Editing a nanobody against an ECF sigma factor

The starting design was a 122-residue nanobody, modelled with all three CDR loops against a helical face of its target, an RNA polymerase sigma-70 factor of the ECF subfamily from Flavobacteriaceae. All structures and binding changes here were computed, and none was measured.

Target sequence: MESKVIDHLFRHHSGKMVSVLTRIFGLAHLEVIEDAVQDTFIQASISWRHKQPDNPEAWLTQAAKNRVLDIFRKLKS

Starting nanobody: QVQLVESGGGSAQPGGSLRLSCAVSGSSYSVTRMGWFRQAPGKQRELVARIYSLIGTTNYADSVKGRFTISRDNGWNTVYLQSNSLKPEDSAVYYCNVRVLNGNDFDAEYYWGQGTQVTVSS

This is the structural model for those sequences.
Amino acid sequence: MESKVIDHLFRHHSGKMVSVLTRIFGLAHLEVIEDAVQDTFIQASISWRHKQPDNPEAWLTQAAKNRVLDIFRKLKS
Amino acid sequence: QVQLVESGGGSAQPGGSLRLSCAVSGSSYSVTRMGWFRQAPGKQRELVARIYSLIGTTNYADSVKGRFTISRDNGWNTVYLQSNSLKPEDSAVYYCNVRVLNGNDFDAEYYWGQGTQVTVSS
Repeated sequence: MESKVIDHLFRHHSGKMVSVLTRIFGLAHLEVIEDAVQDTFIQASISWRHKQPDNPEAWLTQAAKNRVLDIFRKLKS
Repeated sequence: QVQLVESGGGSAQPGGSLRLSCAVSGSSYSVTRMGWFRQAPGKQRELVARIYSLIGTTNYADSVKGRFTISRDNGWNTVYLQSNSLKPEDSAVYYCNVRVLNGNDFDAEYYWGQGTQVTVSS
């Protein structure tokens, strides 16, 4: 059940996530943005086994934004 | 410990083709993307092509678009670069690059191959 939901969101929402994050962080960071989006779907496949969020699309977008920031912080160290 | 072994480089005539391979071993973690970079003498290393394991996105440098194709096997153990319509400008050392997620703490780890020379005669 959760894998069908995640596959659907991946097919229909991941492109929007990349676009939104590109507007926030800039096209120069596209590689980090794409990494973050993919990492976020992997995270969802693990986290949602126990409980799916009330608003999956919002969860994914916020998690991907947080992941971009995490990756930036690690690159700065 | 992840190990990368590149092969398929060498000499080509203009308009010729080469197929580069990069075999990945020793990883117990998920490969999230694979790619090829290249570096010509006196230049900075540049992206050639990249493929993501889950989202399936491919990225190509403008200079190779339509001529080069990145692909991989079903097990994500080998990434390929089919390099067609080769030009002297394509001469460089080509490096395989692999990104892996550490499943325990979600840390990204990056691995580079030793490089394989591609030389296209002028």

With each chain numbered sequentially, the nanobody's Arg33, Arg50 and Arg99 formed salt bridges with an acidic strip on the target, made up of Glu31, Asp35 and Asp39. CDR2 lay over the target's Gln38 and reached Phe10 and Phe41, while CDR3 covered its Ile42 and Gln43. Each design was compared with the parent sequence, meaning the best one up to that point. Edited positions always belong to the nanobody.

The first design was Thr32→Ile + Tyr52→Val. Thr32 had made a backbone hydrogen bond to the target's Gln38, and Tyr52 had rested against Glu34, Asp35 and Gln38. The variant's predicted affinity fell sharply, and it had no reliable bound arrangement. Valine probably could not cover the surface that the tyrosine ring had, although either edit could have been responsible.

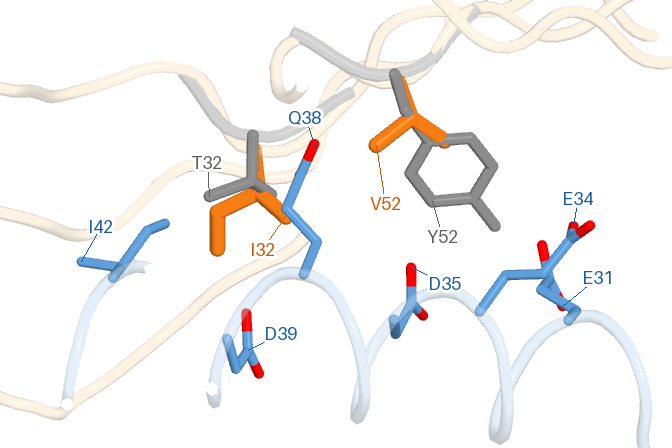
Thr32→Ile + Tyr52→Val laid onto the parent's pose near the target's Glu34, Asp35 and Gln38, with old side chains gray, new ones orange and target residues blue. Throughout, dashed lines are the polar contacts of just the one model drawn; the text goes by what most predictions agree on, which may be fewer bonds.

Arg50→Gly removed a CDR2 side chain that lay against the target's Glu31 and formed a salt bridge with it. In terms of predicted binding, this made the nanobody inferior to the parent sequence. Glycine made no lasting contact. The nanobody's Phe37 moved against Glu31 and its Asn59 hydrogen-bonded to Glu34, but these apparently did not make up for the missing charge pair.

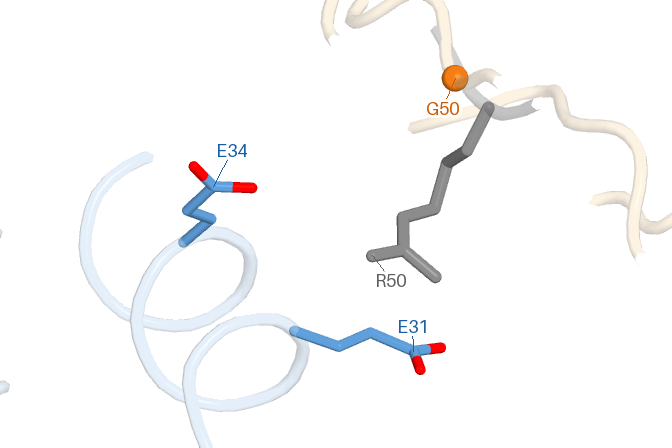
Arg50→Gly beside the target's Glu31 and Glu34.

Leu54→Ile reshaped a CDR2 residue that touched the target's Phe10, Gln38 and Phe41 and hydrogen-bonded to Gln38 through its backbone. The edit was a predicted gain for binding, and it entered the parent sequence. Ile54 kept the backbone bond and sat against Gln38, Phe41 and Ile42, while the neighbouring Ile55 traded the target's Phe10 for Phe41. Branching closer to the backbone may have suited this hydrophobic patch better.

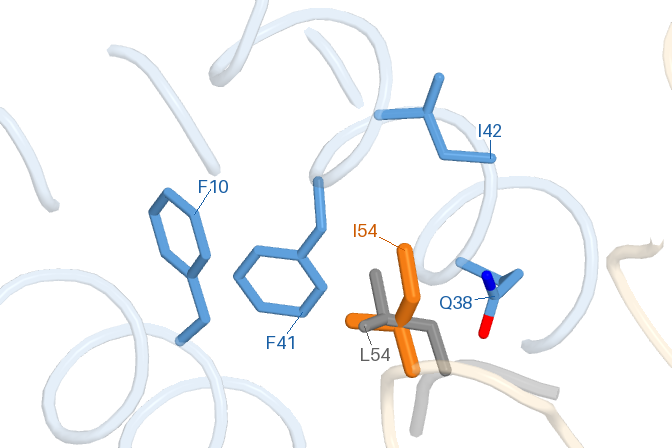
Leu54→Ile among the target's Phe10, Gln38, Phe41 and Ile42.

Ser30→Val changed a CDR1 residue that only grazed the target's Ile42. With this edit, the nanobody was expected to grip more loosely than the parent sequence. Valine found no stable contact, and the nanobody's Tyr52 and Ser53 lost hydrogen bonds to Asp35 and Gln38, respectively. The larger side chain may have nudged the loops without reaching anything useful.

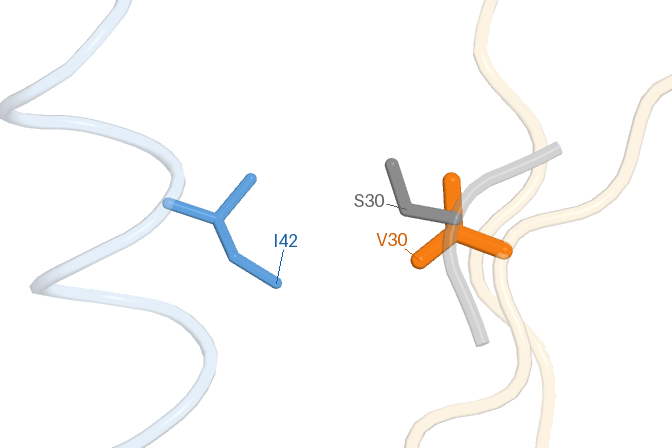
Ser30→Val near the target's Ile42.

Arg99→His replaced the CDR3 arginine that bridged the target's Asp35 and Asp39, close to the like charge of its Arg67. Modelled affinity dropped steeply, and the nanobody could not be placed on the target with confidence. Histidine is shorter and mostly uncharged at neutral pH, so it probably could not serve both aspartates. Any relief from repulsion by Arg67 seemed to count for little.

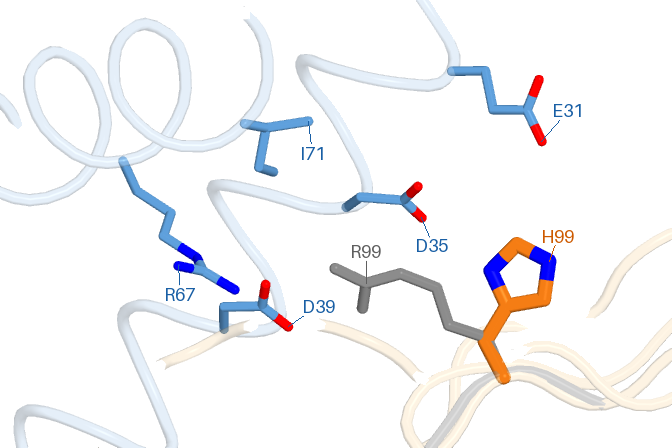
Arg99→His laid onto the parent's pose near the target's Asp35, Asp39 and Arg67.

Ser53→Gln lengthened a CDR2 residue that hydrogen-bonded to the target's Gln38. The resulting nanobody was predicted to be a poorer binder than the parent sequence. Gln53 bonded to Gln38 through its backbone instead, and the adjacent Tyr52 lost its hold on the target's Asp35. A short polar side chain seemed to fit this turn more comfortably.

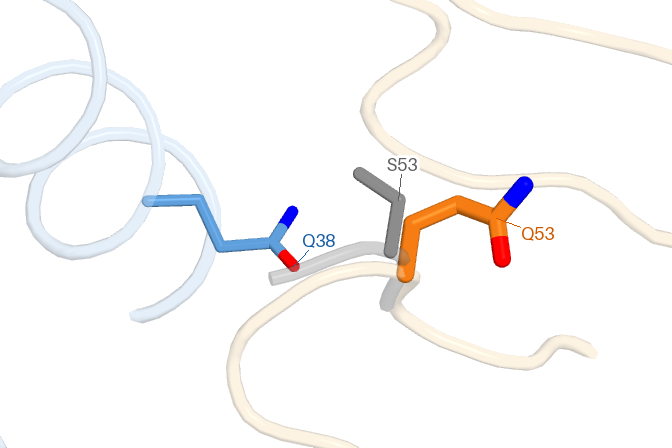
Ser53→Gln beside the target's Gln38.

Arg50→Asn put a shorter, neutral polar group in place of the arginine paired with the target's Glu31. This was a computed loss for binding. Asparagine only brushed Glu31, and the nanobody's Asn59 again picked up a hydrogen bond to Glu34. Together with the glycine result, this suggested that polarity could not stand in for arginine's reach and charge.

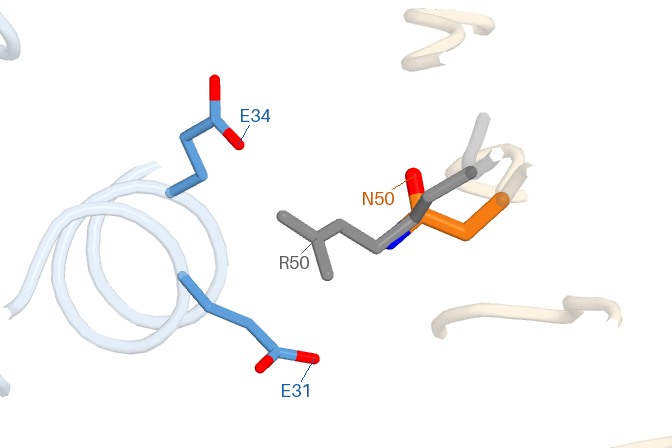
Arg50→Asn beside the target's Glu31 and Glu34.

Ser30→Thr added a methyl group to the serine that skimmed the target's Ile42, keeping its hydroxyl. The modelled grip was looser than that of the parent sequence. Threonine had no persistent contact, and the nanobody's Ser53 again lost its bond to Gln38. Threonine and valine both branch next to the backbone, which this part of CDR1 may tolerate poorly, though the contacts did not establish that.

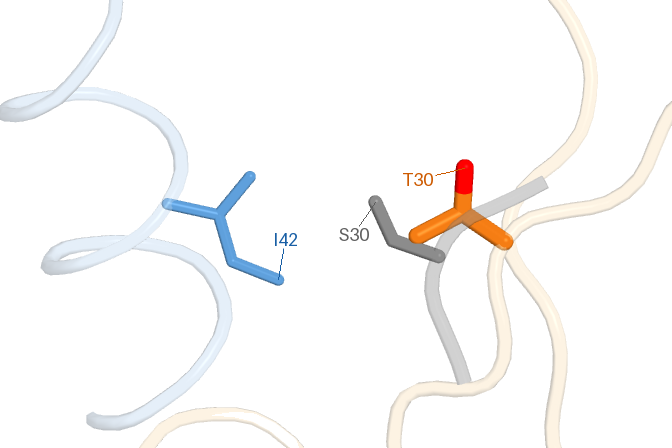
Ser30→Thr near the target's Ile42.

Arg33→Tyr + Leu101→Tyr changed two loops together. Arg33 had formed salt bridges with the target's Glu31 and Asp35, and Leu101 had leaned on Asp39 and Ile42. Predicted affinity was roughly maintained, and the parent sequence stayed as it was. Tyr33 made only glancing contact with Asp35, whereas Tyr101 kept leucine's partners, reached Arg67 and hydrogen-bonded to Gln43. New CDR3 contacts may have offset the lost salt bridges, but neither edit was tried alone.

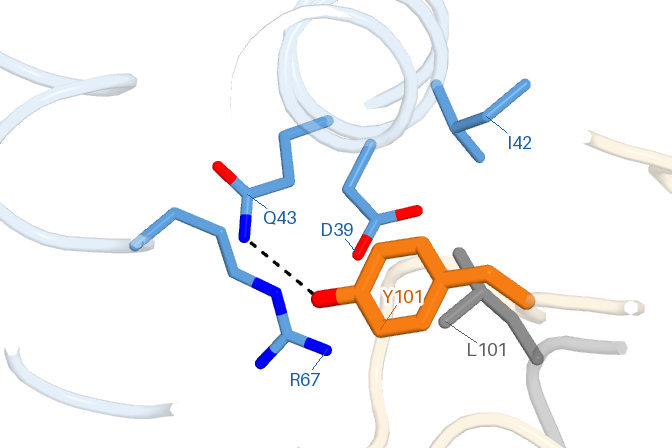
Leu101→Tyr among the target's Asp39, Ile42, Gln43 and Arg67.

Arg33→Pro + Arg99→Tyr replaced the arginines that paired with the target's Glu31 and Asp35, and with Asp35 and Asp39, respectively. By the prediction, this nanobody was far inferior to the parent sequence, and no dependable pose emerged. Stripping both charges from the acidic strip was a likely cause, and proline may also have strained the backbone. The blame could not be divided, although replacing Arg99 alone had already been very costly.

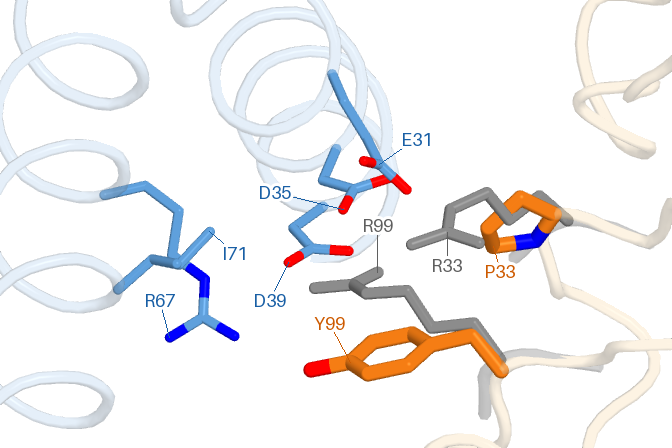
Arg33→Pro + Arg99→Tyr laid onto the parent's pose near the target's Glu31, Asp35, Asp39 and Arg67.

Leu101→Arg put a positive charge where leucine had touched the target's Asp39 and Ile42. The edit was a predicted loss for binding. Arg101 stayed against Ile42 but lost Asp39 and formed no salt bridge. The target's own Arg67 was nearby, so this spot may suit an uncharged side chain, such as leucine or tyrosine, despite the neighbouring aspartate.

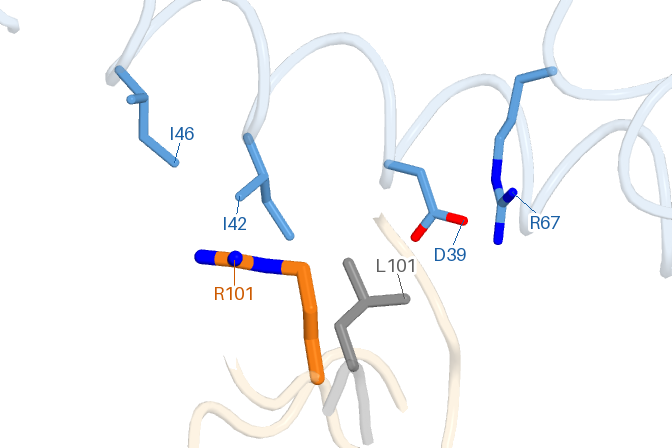
Leu101→Arg near the target's Asp39, Ile42 and Arg67.

Tyr52→His swapped the ring that lay across the target's Glu34, Asp35 and Gln38 and hydrogen-bonded to Asp35. The variant was expected to hold the target less tightly than the parent sequence. Histidine kept all those partners and even added a hydrogen bond to Glu34, so its own contacts did not explain the result. Elsewhere, the nanobody's Ser53 lost Gln38 and its Ile55 left Phe41, hinting that the larger ring helped seat CDR2.

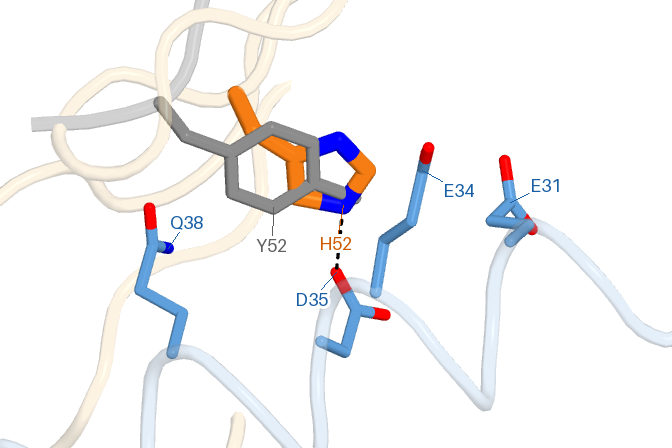
Tyr52→His against the target's Glu34, Asp35 and Gln38.

Thr57→Gly + Tyr110→Met altered two residues at the rim, which had lightly touched the target's Glu34 and Asp35, respectively. Computed affinity decreased. Neither replacement kept a regular contact, and the nanobody's Tyr52 let go of Asp35 and hydrogen-bonded to Glu34 instead. One or both of the original residues may have supported the loops around them.

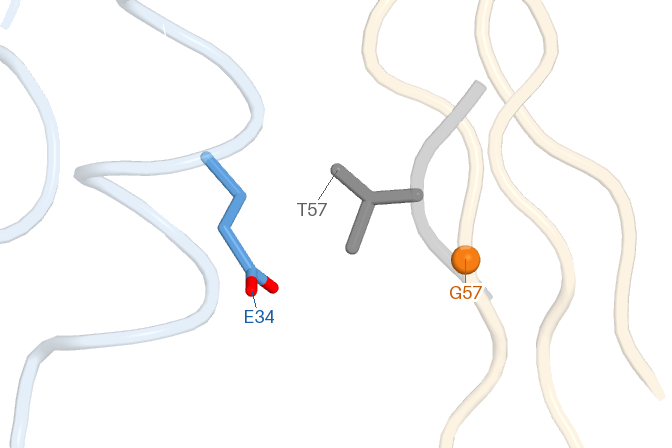
Thr57→Gly near the target's Glu34.

Arg50→Lys kept the positive charge at the position that lay against the target's Glu31 and paired with it. In predicted binding, the variant ranked below the parent sequence. Lysine formed a salt bridge with Glu34 and gave up Glu31. Since glycine, asparagine and lysine all fell short, the position probably depended on arginine's length and broad, flat tip as well as its charge.

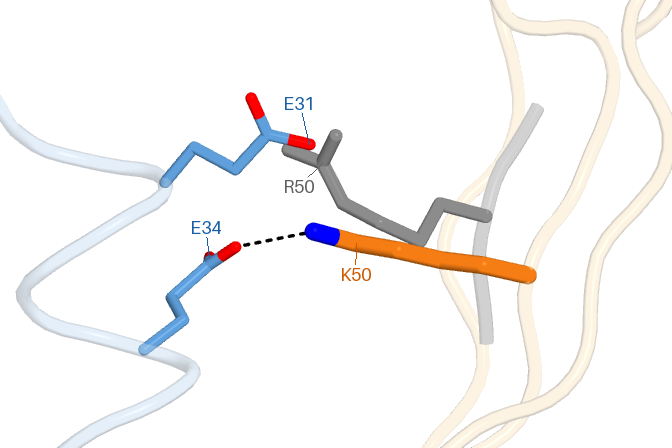
Arg50→Lys beside the target's Glu31 and Glu34.

Ser28→Ile + Arg33→Lys combined an edit at a CDR1 serine that had no consistent target contact with one at the arginine bridging the target's Glu31 and Asp35. The pair was a predicted gain for binding and was carried into the parent sequence. Lys33 kept both salt bridges, and Ile28 still had no regular partner. The nanobody's Tyr29 now met Ile46, its Tyr52 hydrogen-bonded to the backbone of Glu31, and its Ile55 reached Glu34. The loops may have settled more closely, but neither edit could be credited alone.

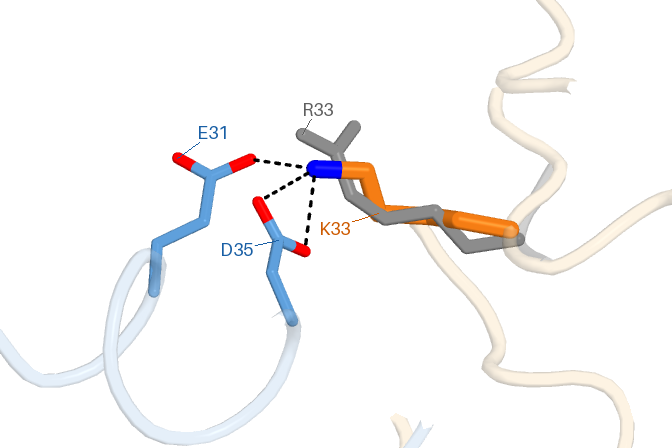
Arg33→Lys beside the target's Glu31 and Asp35.

Tyr29→Asp + Gly103→Val replaced the tyrosine resting on the target's Ile46 and a CDR3 glycine with no lasting contact. The nanobody was expected to grip about as tightly as the parent sequence, which was retained. Asp29 made no stable contact, while Val103 took over Ile46. One hydrophobic contact seemed to have substituted for another, from a different loop.

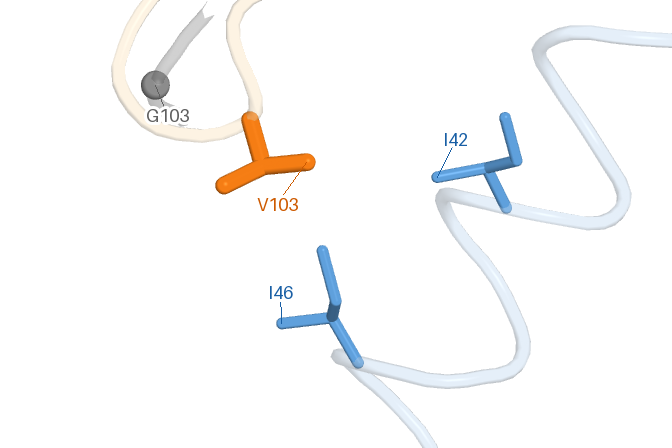
Gly103→Val near the target's Ile42 and Ile46.

The best design overall therefore carried Ser28→Ile + Arg33→Lys + Leu54→Ile. It was predicted to bind far better than the starting design, with moderate confidence in its modelled interface.

Final nanobody: QVQLVESGGGSAQPGGSLRLSCAVSGSIYSVTKMGWFRQAPGKQRELVARIYSIIGTTNYADSVKGRFTISRDNGWNTVYLQSNSLKPEDSAVYYCNVRVLNGNDFDAEYYWGQGTQVTVSS

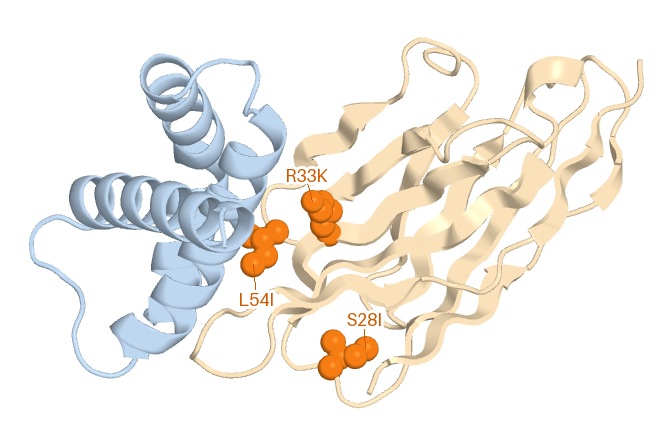
The whole final complex, with the target pale blue, the nanobody pale orange and the side chains that differ from the start as orange spheres.

The predictions favored a binder that met the target's acidic strip with well-placed positive charges: Arg99 for Asp35 and Asp39, and Arg50 for Glu31 and Glu34. Position 33 was more forgiving, with lysine bridging Glu31 and Asp35 in the best design. Around the target's Gln38, they favored a large ring at nanobody position 52, a small serine at 53, and isoleucines at 54 and 55, whose backbones bonded to Gln38 while their side chains covered Phe10 and Phe41. In CDR3, an uncharged residue suited position 101, while Phe106 covered the target's Ile42 and Gln43 and Asp107 paired with its Lys74, though those two nanobody positions were never varied. The target's Ile46 could apparently take a hydrophobic partner from either CDR1 or CDR3.

The predictions argued against replacing Arg50 or Arg99, shrinking Tyr52, lengthening Ser53, branching position 30, putting arginine at 101, or trimming Thr57 and Tyr110 together.